Changing an antibody against a putative bacterial nucleotidyltransferase

A lysine stands out on one helix of our target, a putative bacterial nucleotidyltransferase, its long, positively charged side chain next to a phenylalanine. The site continues across a second, acidic helix and into a loop bearing an arginine. The binder is an antibody Fv with a heavy chain (HC) and a light chain (LC). Every structure and binding effect here, however plausible, is computed rather than measured.

The target sequence is: MLKSREQILGLIEQNRDTLKKFGVRRLGLFGSSARGEATSNSDLDFVVDLAEKSFDAYMDLKAYLEDLFGCRVDLVLADTIKPRLRPIIQRETVYASGL

The starting binder is: VH: EVQLQESGPSLVKPSQTLSLTCSVTGDSIRSGFLSWIRKFPGNKLEYMGYIDFDGDTDYHPSLKSRISITRDTSKNQHYLQLSSVTTEDTATYYCANRGLEYWGEGTLVTVSA VL: DIVLTQSPATLSVTPGDSVSLSCRASQSVSFKLHWYQQKSHESPRLLIKYGDDRVSGIPSRFSGSGSGTDFTLSINSVETEDFGMYFCQQSYETLPTFGGGTKLEIK

Numbering runs sequentially along each chain, without an antibody numbering scheme. Binder residues are marked HC or LC, and unmarked residues belong to the target. Each mutant is made from the best design so far, the parent, and compared with it.

At the outset, the target's Lys21 meets LC Phe31, LC Tyr50 and LC Asp52. Nearby, LC Asp53 hydrogen-bonds to Thr18, and LC Lys32 pairs with Asp60. HC Arg98 faces the acidic helix, while HC Ile29, HC Phe53 and HC Asp54 address the loop from Gly70 to Arg72.

If the binder takes on aspartate in place of HC Phe53, histidine in place of HC Arg98 and methionine in place of LC Tyr50, its engagement with the target will likely be impaired. In the parent, HC Phe53 rests against Glu66, Gly70 and Cys71, and HC Arg98 forms a salt bridge with Glu66. LC Tyr50 lies against Thr18, Phe22 and Tyr64. The mutant cannot be placed reliably. It loses two aromatic rings and a positive charge and brings an acid near Glu66, but we cannot apportion the blame.

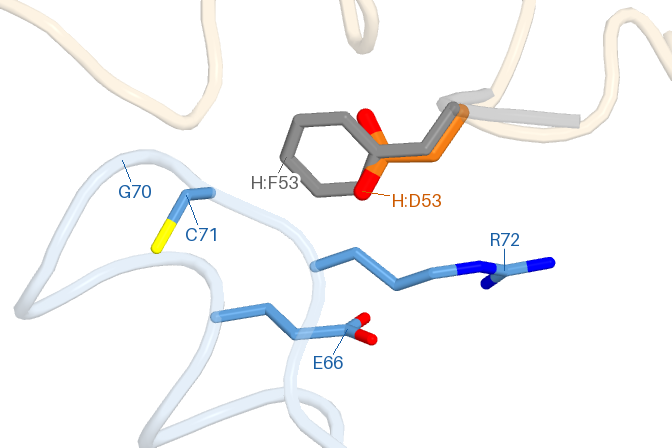
Aspartate in place of HC Phe53, laid onto the parent's pose near Glu66, Gly70, Cys71 and Arg72, with the old side chain gray, the new one orange and target residues blue. Here and below, any dashes link polar atoms that lie close in one sampled model; the discussion ignores those that don't recur across predictions.

Leucine in place of HC Ile29, threonine in place of LC Tyr50 and glycine in place of LC Asp52: likely a poorer binder than the parent. HC Ile29 ordinarily touches Gly70 and Cys71, and LC Asp52 pairs with Lys21. The mutant's position is uncertain. Leucine is a conservative change, whereas threonine cannot span the surface a tyrosine covers and glycine offers no charge, so the LC changes are the more natural suspects.

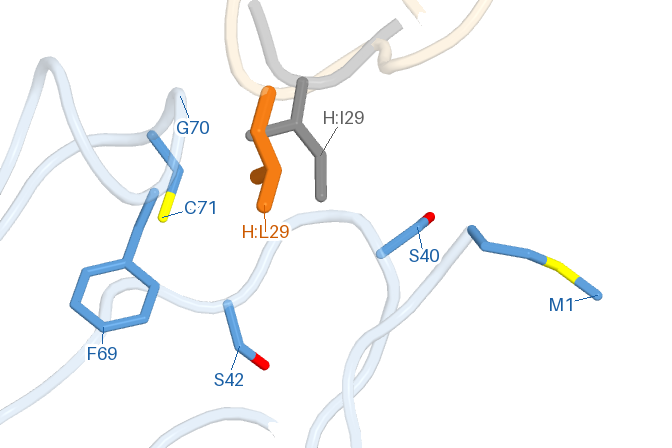
Leucine in place of HC Ile29, overlaid on the parent's pose near Phe69, Gly70 and Cys71.

Within the binder, arginine in place of LC Phe31 decreases predicted affinity. The phenylalanine nestles against Lys21 and Phe22, and no dependable arrangement emerges with arginine. Remember that most of a lysine side chain is hydrocarbon and makes a good partner for a ring. Arginine probably gives up that fit while setting one positive charge beside another.

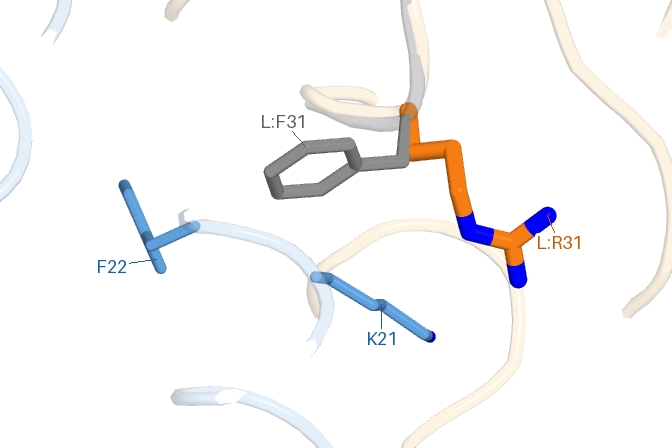
Arginine in place of LC Phe31, overlaid on the parent's pose beside Lys21 and Phe22.

With tryptophan in place of LC Asp53, engagement will likely be weakened. The aspartate accepts a hydrogen bond from Thr18, while the mutant has no trustworthy binding geometry. An indole ring is much bulkier and cannot stand in for a carboxylate, which suggests that this spot suits a compact acceptor.

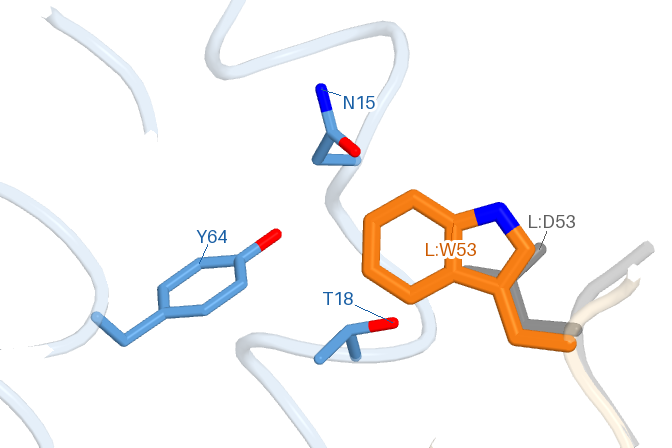
Tryptophan in place of LC Asp53, with Asn15, Thr18 and Tyr64.

Tyrosine in place of HC Phe53, threonine in place of LC Asp52 and serine in place of LC Asp53: probably a weaker binder than the parent. Its new contacts cannot be read with confidence. The changes add a hydroxyl to the ring beside Glu66 and remove the carboxylates that engage Lys21 and Thr18. Hydroxyls can hydrogen-bond but cannot form salt bridges, so lost charge is one possible cause.

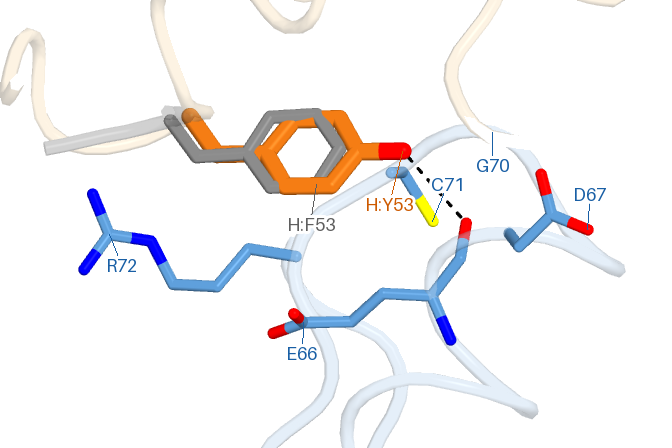
Tyrosine in place of HC Phe53, with Glu66, Asp67, Gly70, Cys71 and Arg72.

Methionine in place of HC Phe53, on its own, increases the binder's predicted affinity. Like the ring, methionine touches Glu66 and Cys71, but it trades Gly70 for Arg72. Elsewhere, LC Lys49 gains a hydrogen bond to Asn15. A flexible, nonpolar chain may follow this uneven surface better than a rigid ring does. This mutant becomes the parent.

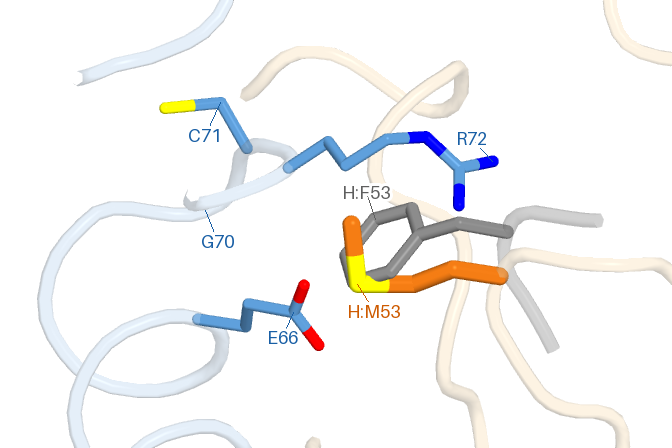
Methionine in place of HC Phe53, with Glu66, Gly70, Cys71 and Arg72.

If the binder takes on phenylalanine in place of HC Gly32, its engagement will likely be enhanced. Neither residue makes a lasting contact with the target, so contacts do not explain the gain. Replacing glycine restricts the backbone and might steady the first HC binding loop, but that is conjecture. The phenylalanine is carried forward along with HC Met53.

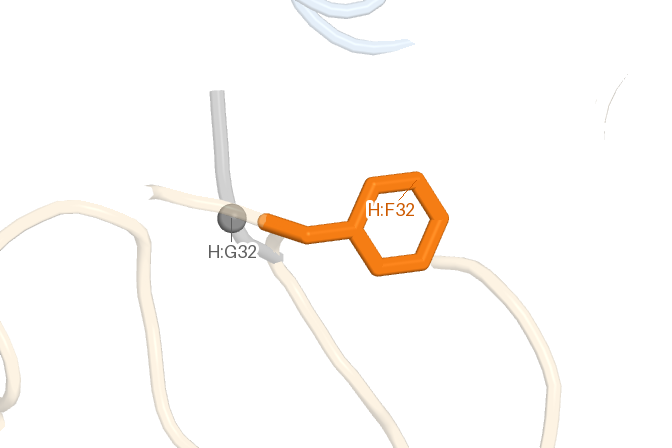
Phenylalanine in place of HC Gly32, with no target residue near enough to draw.

Glutamate in place of LC Tyr50: likely a far poorer binder than the parent. The tyrosine fits against Thr18, Phe22 and Tyr64 and also makes a backbone hydrogen bond with Lys21. With glutamate, the complex is no longer well defined. A nearby lysine might seem to invite an acid, but this patch is largely aromatic, and it probably needs the broad ring that the earlier methionine and threonine also lack.

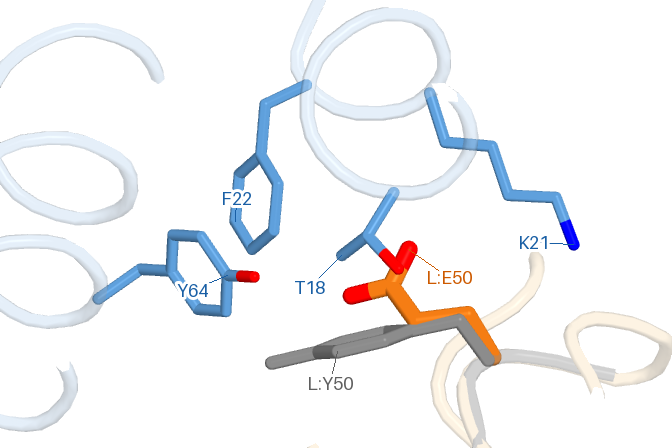
Glutamate in place of LC Tyr50, overlaid on the parent's pose among Thr18, Lys21, Phe22 and Tyr64.

Within the binder, threonine in place of HC Ser28, glycine in place of LC Tyr50 and glutamate in place of LC Asp53 together decrease predicted affinity sharply. HC Ser28 only grazes Met1, whereas the LC residues both engage Thr18. The mutant finds no convincing placement. Glycine removes the entire tyrosine side chain, a plausible cause given the previous mutant, although the longer acid may also sit badly against Thr18.

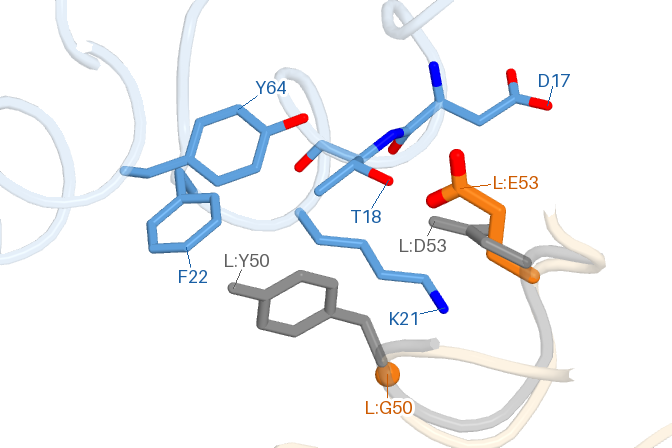
Glycine in place of LC Tyr50 and glutamate in place of LC Asp53, overlaid on the parent's pose near Asp17, Thr18, Lys21, Phe22 and Tyr64.

With isoleucine in place of HC Arg98, engagement will likely be severely impaired. In this parent the arginine lies along Ala63 and Asp67, without a steady salt bridge to Glu66. Where the mutant sits is unclear. Isoleucine is short, branched and uncharged, so we infer that this acidic helix calls for arginine's reach and positive charge.

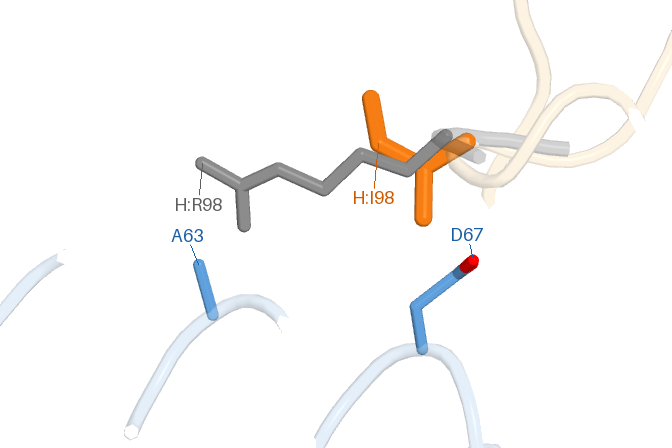
Isoleucine in place of HC Arg98, overlaid on the parent's pose beside Ala63 and Asp67.

Phenylalanine in place of HC Met53, glutamine in place of HC Glu101 and serine in place of LC Asp52: likely a poorer binder than the parent. Methionine here touches Glu66 and Cys71, and the restored ring adds Gly70. HC position 101 has no stable contact either way. At LC position 52, the salt bridge to Lys21 becomes a hydrogen bond. Undoing a favorable change and losing a charge pair could each contribute.

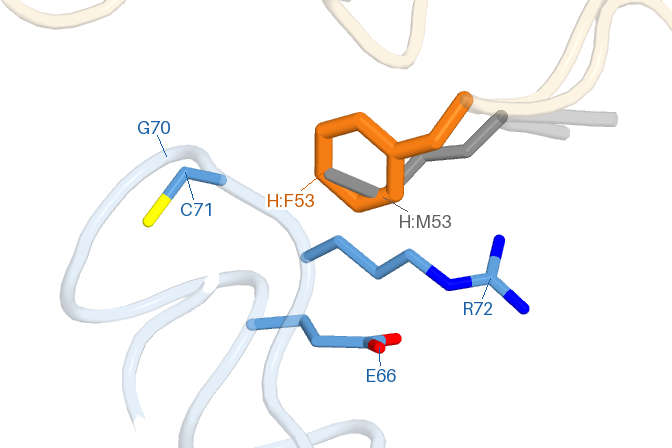
Phenylalanine in place of HC Met53, with Glu66, Gly70, Cys71 and Arg72.

Lysine in place of HC Asp54 lowers the binder's predicted affinity. The aspartate forms a salt bridge with Arg72, and the lysine holds on to nothing on the target. The simplest reading is that the arginine needs a negative partner, and reversing the charge removes that attraction.

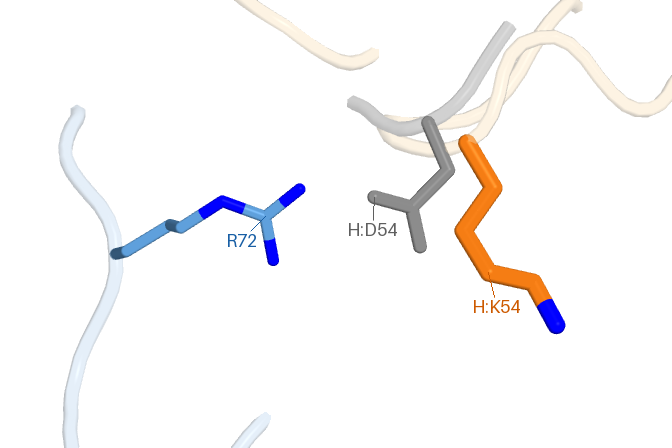
Lysine in place of HC Asp54, with Arg72.

If the binder takes on asparagine in place of HC Ser31, serine in place of LC Tyr92 and threonine in place of LC Pro96, its engagement will likely improve. The asparagine just brushes Gly70 and Arg72, where serine has no regular contact. Neither LC position engages the target steadily before or after. So faint a contact explains little, and no single change can be credited. All three pass into the new parent.

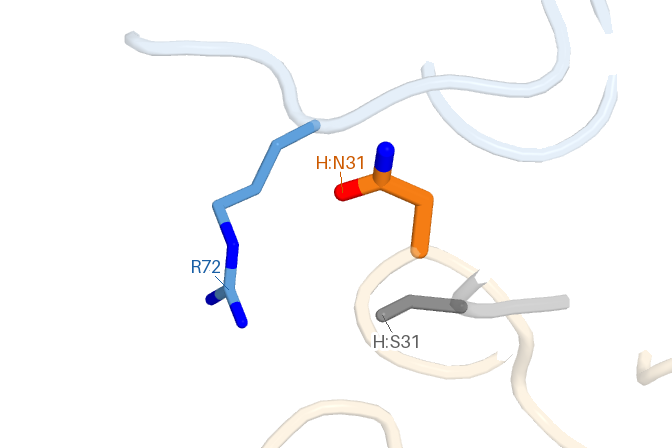
Asparagine in place of HC Ser31, with Arg72.

Leucine in place of HC Arg30: likely on par with the parent. Both side chains merely skim Arg72, so this position appears too peripheral for the loss of charge to matter much. The parent keeps its arginine.

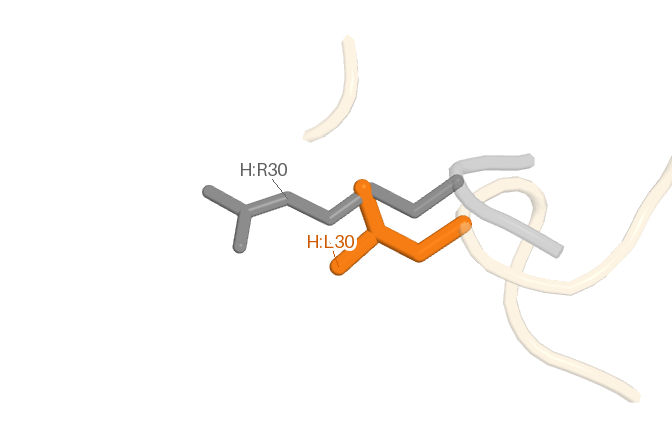
Leucine in place of HC Arg30, with no target residue close enough to show.

Within the binder, tyrosine in place of HC Asp54, tyrosine in place of HC Arg98 and glutamate in place of LC Asp52 greatly decrease predicted affinity. In this parent, HC Arg98 forms salt bridges with both Glu66 and Asp67 and hydrogen-bonds to the backbone of Ala63. The two aspartates pair with Arg72 and Lys21. No credible complex is obtained for the mutant. Neutral tyrosines cannot supply the HC charge pairs, which fits the single changes at those positions, while the effect of the glutamate cannot be separated out.

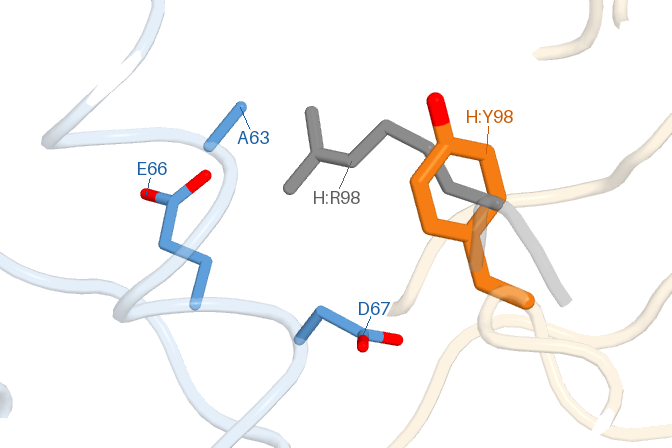
Tyrosine in place of HC Arg98, with Ala63, Glu66 and Asp67.

With tryptophan in place of HC Leu34, engagement will likely be impaired. Neither side chain keeps contact with the target. Elsewhere, HC Asp27 gains a hydrogen bond to the backbone of Met1, HC Phe32 reaches Gly70 and HC Met53 meets Cys71. These gains do not account for the decline, though the bulky ring may disturb the binder's own packing. Additional contacts need not mean a better design, and the change is dropped.

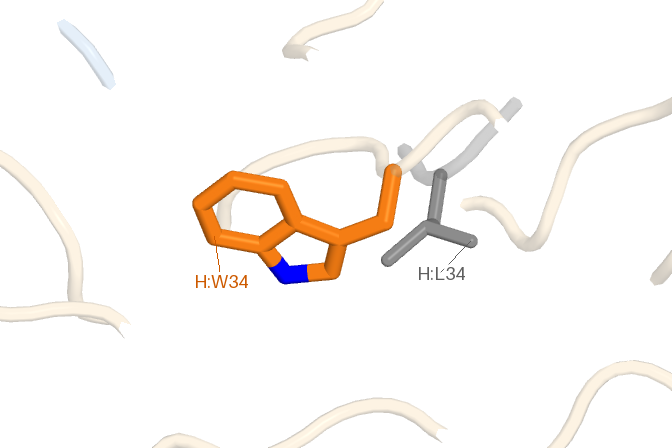
Tryptophan in place of HC Leu34, with no target residue within drawing distance.

The best design overall therefore carries HC Asn31, HC Phe32, HC Met53, LC Ser92 and LC Thr96. It is predicted to bind far better than the starting antibody, with moderate confidence in the modelled interface.

Its sequence is: VH: EVQLQESGPSLVKPSQTLSLTCSVTGDSIRNFFLSWIRKFPGNKLEYMGYIDMDGDTDYHPSLKSRISITRDTSKNQHYLQLSSVTTEDTATYYCANRGLEYWGEGTLVTVSA VL: DIVLTQSPATLSVTPGDSVSLSCRASQSVSFKLHWYQQKSHESPRLLIKYGDDRVSGIPSRFSGSGSGTDFTLSINSVETEDFGMYFCQQSSETLTTFGGGTKLEIK

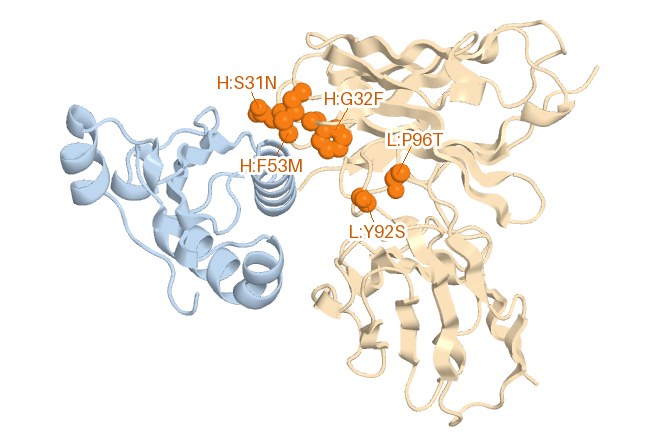
The whole final complex, with the target pale blue, the binder pale orange and side chains that differ from the start as orange spheres.

What does this target want from a binder? Around Lys21 and Phe22, the predictions favor aromatic rings at LC Phe31 and especially LC Tyr50, with a short acid at LC Asp53 for Thr18. They also support keeping LC Asp52 opposite Lys21, although it is never changed alone. On the acidic helix they favor the long, positive HC Arg98 for Glu66 and Asp67, while LC Lys32 pairs with Asp60 but remains untested. Toward the loop they favor flexible, nonpolar HC Met53 against Glu66 and Arg72, and an acid at HC Asp54 for Arg72.

The predictions argue against charging the aromatic positions, removing or reversing the charge pairs, and putting tryptophan at LC position 53 or HC position 34. With the central contacts preserved, they also favor some changes outside the interface, such as HC Phe32, for reasons the contacts alone do not reveal.